# Variants of a minibinder against a thioredoxin domain-containing protein

The target was a thioredoxin domain-containing protein from Rhodobacterales.

Target sequence: MLRSALLYTALVFGANTAFAAGPDWQAARDGGLDKLVVAEDPAPVAAAEFTDRDGGTHTLADWQGKVVLLNFWATWCAPCREEMPALDRLQAELGGDDFEVVTIATGRNAVERIDDFYAEVGVENLPVLLDPRQQVAREMGVVGLPVTVLIDREGREVARYLGDAEWDSDAAKTLVTQLTAP

Starting binder sequence: DEKMREDYEAYVEFVQDQLDYLKEQGVEKKTYRKQARRFKKELKEQWGKYFEVFVDDDGNVTTN

Predicted complex (target, then binder):
């Protein structure tokens, strides 16, 4: 049974093979993510526990199977405030079964203060997660805030970024799309 | 206001905890002091208009 549609389906896949070549880290740097540090030997992320707004316990293994953009932040962190709307827009646009922006409030941050912060900056799509003793941050070597860690579907750190960035830029969205490609 | 004071106190605790962690890891004294100076600079830039901040050579953070 020969079907012309199968041949056209193969041609469409051919047009998409550019995304299967893996991330173009240099293009991401050139497009505004100039401080990306790419891991030469991706290693498993922290196993330390953190909590949700209701006190429920989580680990980063809960996100295994997804690409994760993990952001360490706090309510007192001015550069975190600058980038938070872009993180929210990135989640709104690309969040789903394959990708998630995960924001972890690091150090002492009351849930009420996080809610107020999110309301003040217009965040609607990001979680309330807490690492009050900095256990996740310490295990991942986070010094200072913000720090953003890119995690592959296997739960390994592939890159990190120290400081704030425009996470909804074309470069950031392209990088996320490349990381999520099958 | 009271939100600002709470945020400032939480940041001071964060800085102290980060510096204490570096001591626990046994980093070289000059590396530790360099990081302590970076935190002092950040505290002063964000909060120095409102609060006096001291980070001593041993990494202790004090406020008034």
């Amino acid at each position: 049974m020969l079907r012309s549609a199968l041949l056209y389906t193969a041609l469409v896949f051919g047009a998409n093979t550019a995304f299967a070549a893996g991330p173009d880290w240099q293009a991401a740097r050139d497009g505004g993510l100039d401080k990306l540090v790419v891991a030469e030997d991706p290693a498993p992320v922290a196993a330390a526990e953190f909590t949700d707004r209701d006190g429920g316990t989580h680990t980063l293994a809960d996100w295994q199977g997804k690409v994760v953009l993990l952001n360490f932040w706090a309510t007192w962190c001015a550069p975190c405030r600058e980038e938070m709307p872009a993180l929210d827009r990135l989640q709104a646009e690309l969040g789903g079964d394959d990708f998630e922006v995960v924001t972890i409030a690091t150090g002492r941050n009351a849930v009420e203060r996080i809610d107020d912060f999110y309301a003040e900056v217009g965040v609607e799509n990001l979680p309330v997660l807490l690492d009050p003793r900095q256990q996740v941050a310490r295990e991942m070597g986070v010094v200072g805030l913000p720090v953003t860690v890119l995690i592959d579907r296997e739960g390994r750190e592939v890159a990190r970024y120290l400081g704030d960035a425009e996470w909804d830029s074309d470069a950031a969205k392209t990088l996320v799309t490349q990381l999520t490609a099958p | 206001d009271e939100k600002m004071r709470e945020d400032y106190e939480a940041y001071v605790e964060f800085v102290q905890d980060q510096l204490d962690y570096l001591k626990e890891q046994g980093v070289e004294k000059k590396t530790y002091r360099k990081q302590a100076r970076r935190f002092k600079k950040e505290l002063k830039e964000q909060w120095g208009k409102y609060f006096e901040v001291f980070v001593d050579d041993d990494g202790n953070v004090t406020t008034n």

Nothing was measured in the laboratory: all structures and outcomes came from a predictive model.

## 1. Mutant F14G

Phe14, in the binder's first helix, lay against target Trp76, Gln134, Gly144 and Leu145. Its replacement with glycine was disfavored by the calculation, and the starting design remained the parent sequence. The model could not place this mutant reliably. Glycine probably cost both the ring's packing surface and some helix stability.

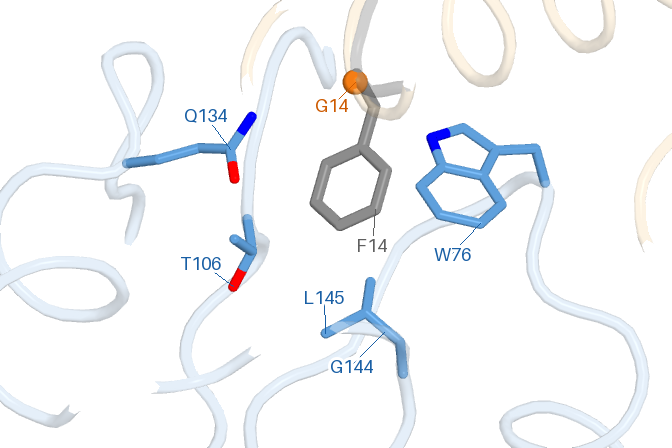
F14G laid onto the parent's pose, with the old side chain in gray, the new residue in orange and target Trp76, Thr106, Gln134, Gly144 and Leu145 in blue. The close-ups each come from a single predicted structure, whose polar contacts are dashed; the text follows the consensus of the predictions, so the two can differ.

## 2. Mutant Y11H

Histidine replaced binder Tyr11, a first-helix residue resting on target Trp76. Predicted affinity rose sharply, and the mutant became the parent sequence. His11 still touched Trp76, while binder Glu9 gained a salt bridge to target Arg108. The smaller ring may have fitted better beside the tryptophan, although the contacts did not explain so large a gain.

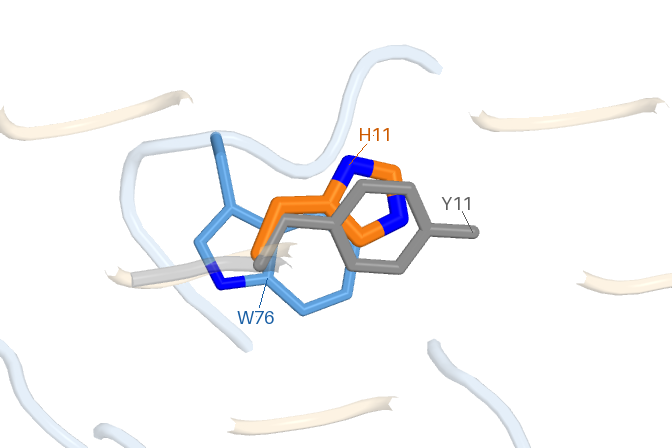
Y11H beside target Trp76.

## 3. Mutant H11K

The binder's His11, in contact with target Trp76, was changed to lysine. By the model, this mutant was less likely to bind, so histidine stayed. Lys11 also reached Trp76, as did binder Trp47. A flexible, charged chain may have suited the tryptophan surface less well than a compact ring.

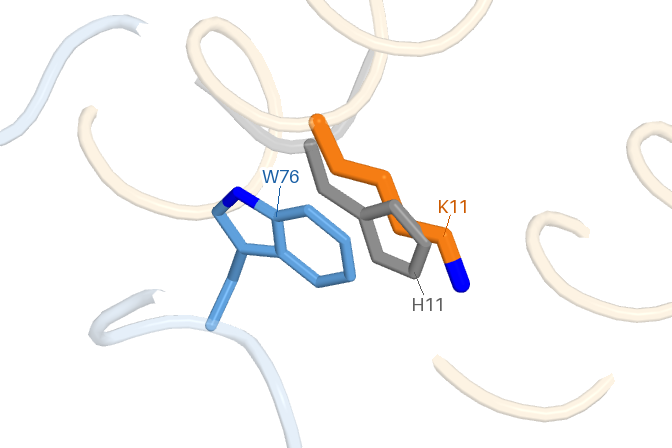
H11K beside target Trp76.

## 4. Mutant D7I, A10Y, H11L

Three first-helix residues changed together. Binder Asp7 had hydrogen-bonded to target Thr75, touched Trp76 and formed a salt bridge with Arg113; binder Ala10 and His11 had met target Arg108 and Trp76, respectively. The combination was predicted to destabilize the complex greatly and was dropped.

Ile7 lay against target Trp76 and Arg113, Tyr10 against Arg108 and Asn109, and Leu11 against Trp76. Binder Glu6 paired with target Arg113, but binder Lys3 brought a like charge near that arginine. The binder also lost the Glu9 salt bridge, the contact of Phe14 with target Gly144 and a hydrogen bond from Gln46 to the target's Trp76 backbone. Trading polar bonds for bulk plausibly hurt, though no single replacement could be blamed.

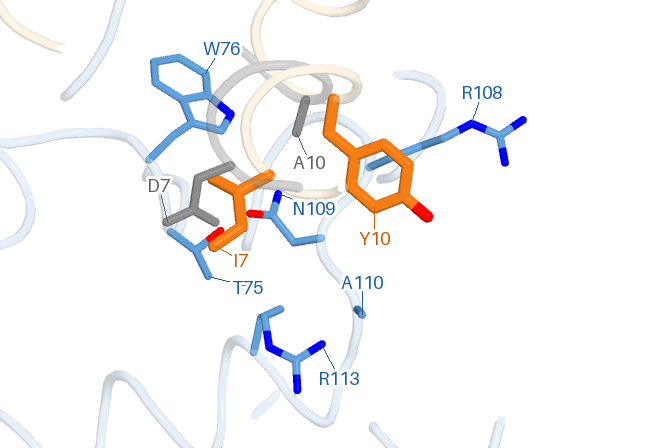
D7I and A10Y with target Thr75, Trp76, Arg108, Asn109, Ala110 and Arg113.

## 5. Mutant K3E, H11W, E24K

In the parent's first helix, Lys3 formed a salt bridge with target Asp116, His11 met target Trp76, and Glu24 grazed target Arg138. Predicted affinity fell steeply when all three were replaced, and the parent sequence was kept.

Glu3 touched target Arg113, Trp11 and binder Ala10 touched target Trp76, and Lys24 had no lasting partner. Binder Asp7 lost its bond to target Thr75, and binder Glu9 its bridge to Arg108. The bulky tryptophan or the charge reversals may have disturbed these bonds, but their effects could not be separated.

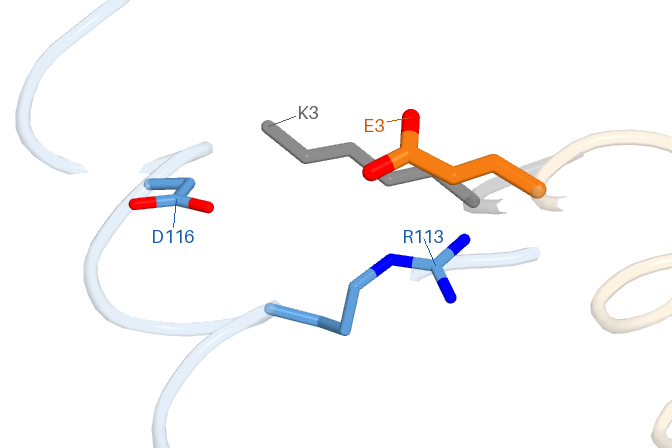
K3E with target Arg113 and Asp116.

## 6. Mutant E9W, H11I, Q18L

Binder Glu9 had paired with target Arg108, and His11 had rested on target Trp76. Further along the helix, Gln18 had hydrogen-bonded to target Gln134 and the backbone of Val142 and Gly144. The calculation strongly disfavored this mutant, which was set aside.

Trp9 made no consistent contact, Ile11 met target Trp76, and Leu18 lay against target Val143. The bond from binder Asp7 to target Thr75 also disappeared. Leucine cannot make glutamine's side-chain hydrogen bonds, a likely cost that was not tested alone.

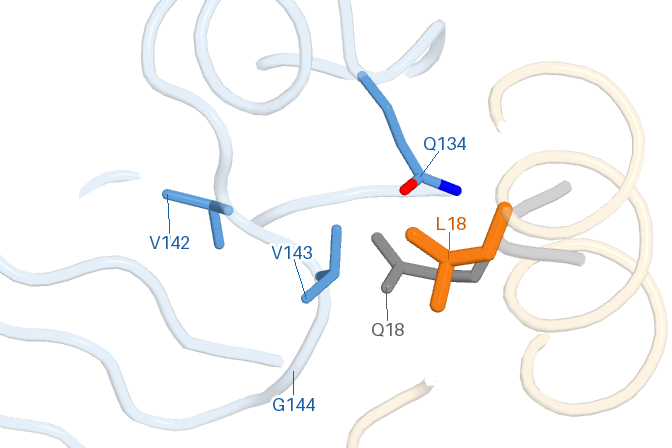
Q18L with target Gln134, Val142, Val143 and Gly144.

## 7. Mutant D17L

Leucine replaced binder Asp17, which only brushed target Gln134 and Arg138 from the first helix. Predicted affinity was essentially unchanged, and the parent sequence stood. Leu17 settled against Gln134, suggesting that nonpolar contact at this polar spot added little.

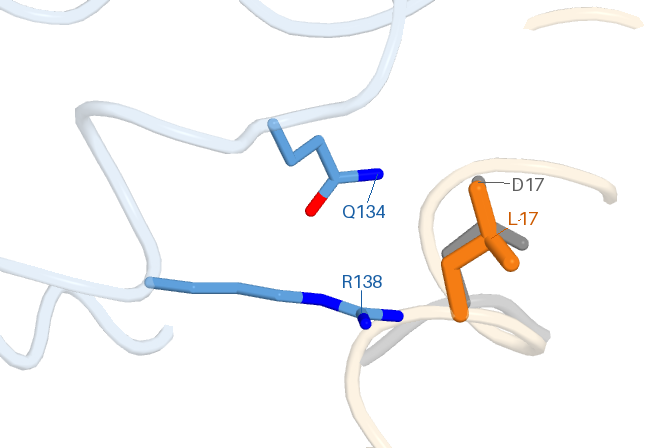
D17L with target Gln134 and Arg138.

## 8. Mutant A10S

Binder Ala10, which sat against target Arg108, became serine. The calculation neither favored nor disfavored the replacement, and it was not kept. Ser10 hydrogen-bonded to the Arg108 backbone, while binder Glu9 lost its salt bridge to that residue. The two changes may have cancelled, or both may have mattered little.

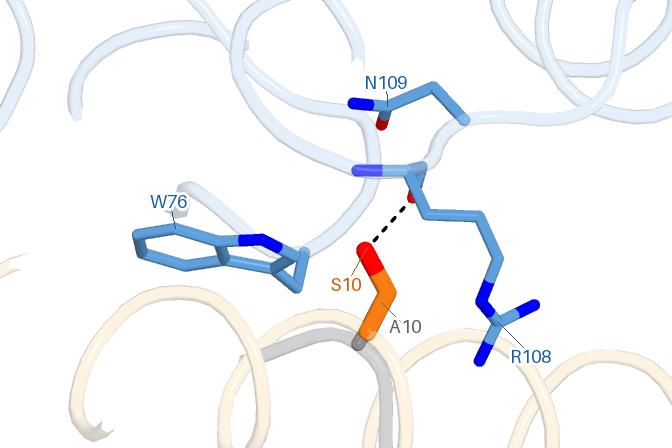
A10S with target Trp76, Arg108 and Asn109.

## 9. Mutant E9D

This replacement shortened binder Glu9, a salt-bridge partner of target Arg108, while preserving its charge. By the model, the mutant was about as likely to bind as the parent sequence, which was retained. Asp9 scarcely reached Arg108. The bridge therefore seemed dispensable, and an unlikely explanation for the gain from Y11H.

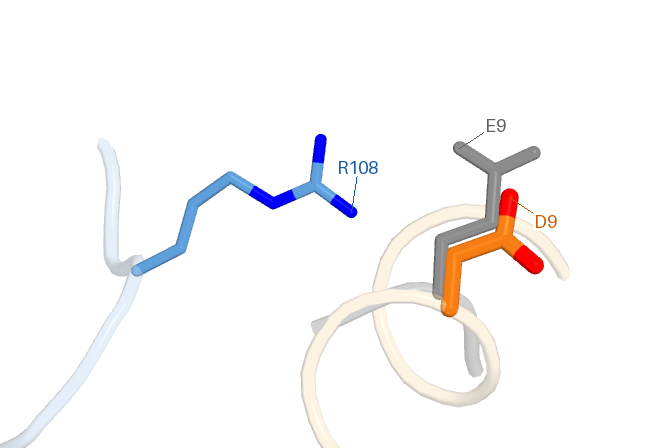
E9D near target Arg108.

## 10. Mutant D7E, Y32F, Q35I

Binder Asp7 had bonded to target Thr75 and Arg113 and touched Trp76. In the binder's second helix, Tyr32 had no regular target partner, and Gln35 met target Val143. Together, the replacements were predicted to stabilize the complex, and all three entered the parent sequence.

Glu7 kept only the Trp76 contact, while binder Glu6 took up a salt bridge with target Arg113. Phe32 stayed off the interface, and both Ile35 and binder Leu22 lay against target Val143. More hydrophobic surroundings for that valine may have helped, though no replacement could be credited individually.

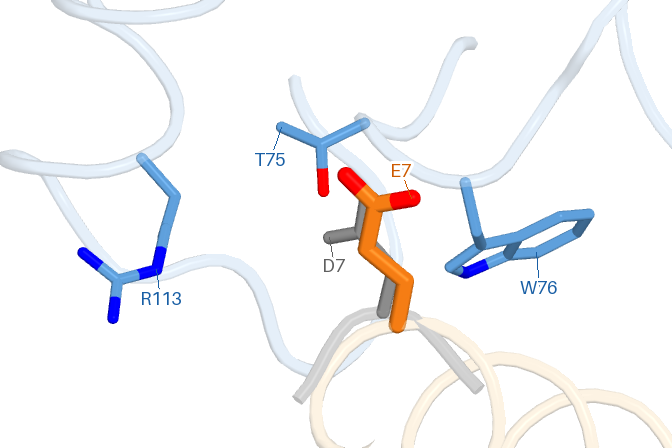
D7E with target Thr75, Trp76 and Arg113.

## 11. Mutant F14P

Proline replaced binder Phe14, whose ring still contacted target Trp76, Gln134, Gly144 and Leu145. The model judged this mutant far less likely to bind, and phenylalanine stayed. The binder adopted a different pose, with Pro14 against target Trp76 and Arg108. Like glycine, proline removed the aromatic ring and probably weakened the helix, here because it lacks a backbone amide hydrogen.

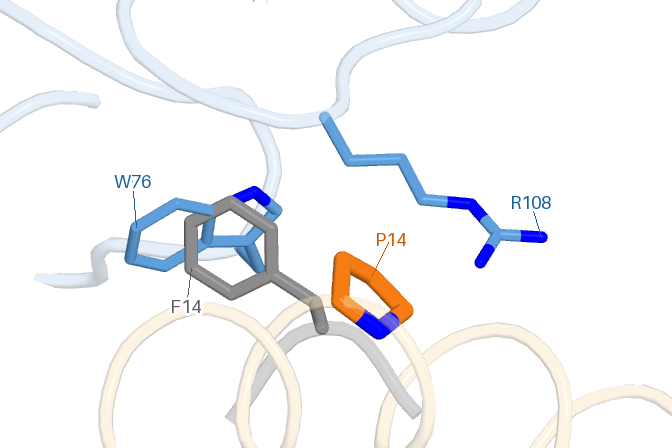
F14P with target Trp76 and Arg108, showing the parent laid onto the mutant's pose.

## 12. Mutant Y8F

This replacement removed the hydroxyl from binder Tyr8, a first-helix residue with no persistent target contact. Predicted affinity rose, making this mutant the parent sequence. Phe8 did not engage the target either, so the contacts offered no explanation. Better packing within the binder was one possibility.

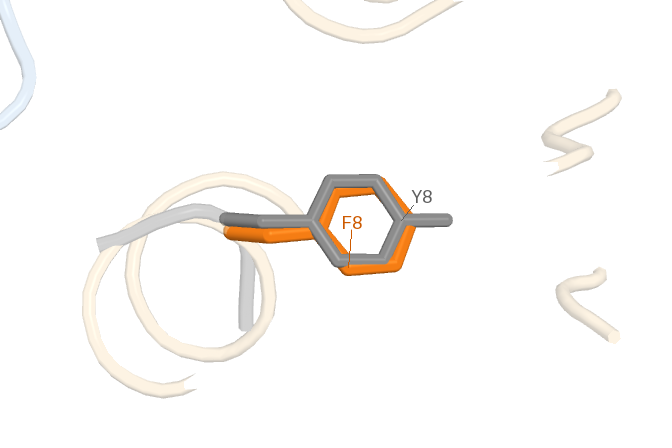
Y8F, with no target residue near enough to be drawn.

## 13. Mutant D17E

Binder Asp17, still only skimming target Gln134 and Arg138, was lengthened to glutamate. The predicted stability of the complex hardly moved, and aspartate was retained. Glu17 formed a hydrogen bond with Gln134. As with leucine, closer contact brought no evident benefit, implying that this position contributed little.

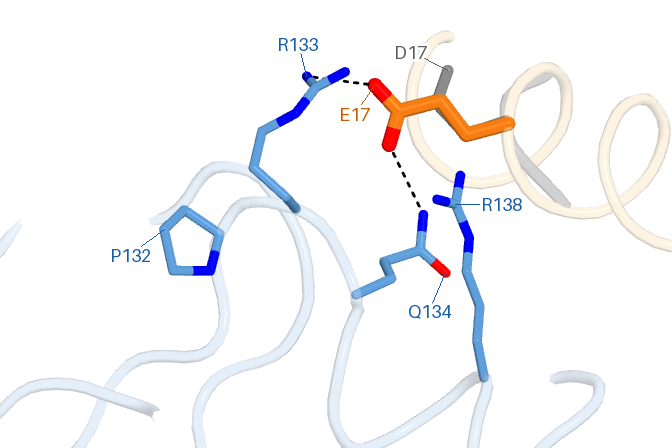
D17E with target Pro132, Arg133, Gln134 and Arg138.

## 14. Mutant A10Q

Glutamine replaced binder Ala10, now in only marginal contact with target Trp76 and Arg108. The calculation showed no real preference, so the parent sequence remained. Gln10 lay along Arg108. Taken with the serine result, this suggested that the position tolerated uncharged polar residues without profiting from them.

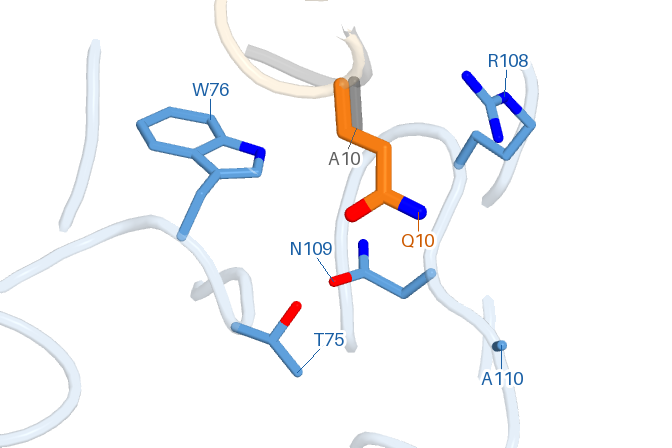
A10Q with target Thr75, Trp76, Arg108, Asn109 and Ala110.

## 15. Mutant E6D, E13R, Q18N

On the binder's first helix, Glu6 and Glu13 had formed salt bridges with target Arg113 and Arg108, respectively. Binder Gln18 had bonded to target Gln134 and the backbone of Val142 and Gly144. The combined replacements were predicted to destabilize the complex and were not adopted.

Asp6 lost regular contact, and Arg13 placed a positive charge against target Arg108. Asn18 kept the Gln134 bond and touched target Val143, but lacked the backbone bonds. Binder Phe14 and Phe39 shifted from target Gly144 to Val143, which binder Ile35 no longer touched, and binder Asp17 gained a backbone hydrogen bond with target Arg138. Shorter reach and charge repulsion were plausible causes, though neither was isolated.

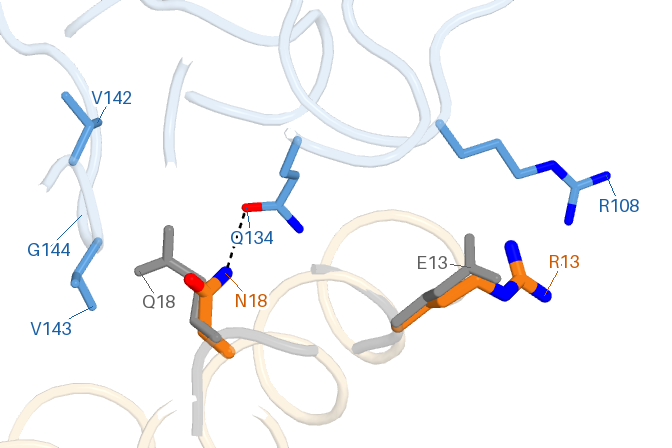
Q18N and E13R with target Arg108, Gln134, Val142, Val143 and Gly144.

## Final design and target preferences

The best design carried D7E, Y8F, Y11H, Y32F and Q35I. Its interface was modelled with confidence, and its predicted affinity was far above that of the start.

Final binder sequence: DEKMREEFEAHVEFVQDQLDYLKEQGVEKKTFRKIARRFKKELKEQWGKYFEVFVDDDGNVTTN

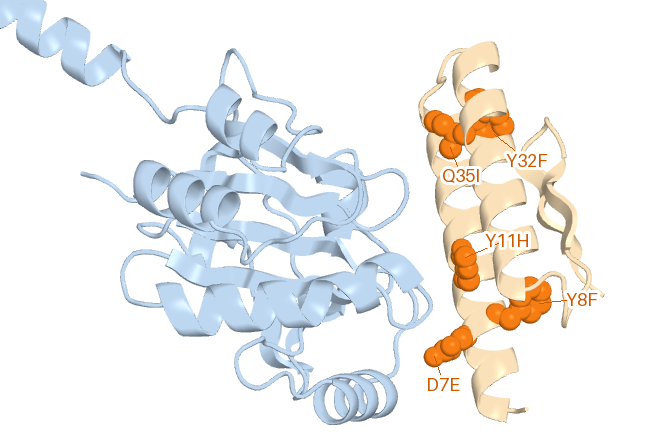
The final complex, with the target in pale blue, the binder in pale orange and side chains that differ from the start as orange spheres.

The predictions favored an intact first helix presenting Phe14 to target Trp76, Gln134, Gly144 and Leu145, with a compact histidine at binder position 11 beside Trp76. Away from the interface, they preferred phenylalanine to tyrosine at position 8. Combined replacements gave less certain support to three other binder features: a glutamine at 18 long enough to bond to the target backbone, glutamates at 6 and 13 facing target Arg113 and Arg108, and hydrophobic residues at 22 and 35 around target Val143.

Binder positions 9, 10 and 17 tolerated the single replacements tried. The calculations argued against glycine or proline at 14 and tyrosine or lysine at 11, and more tentatively against removing the Gln18 hydrogen bonds or placing positive charge next to target Arg108.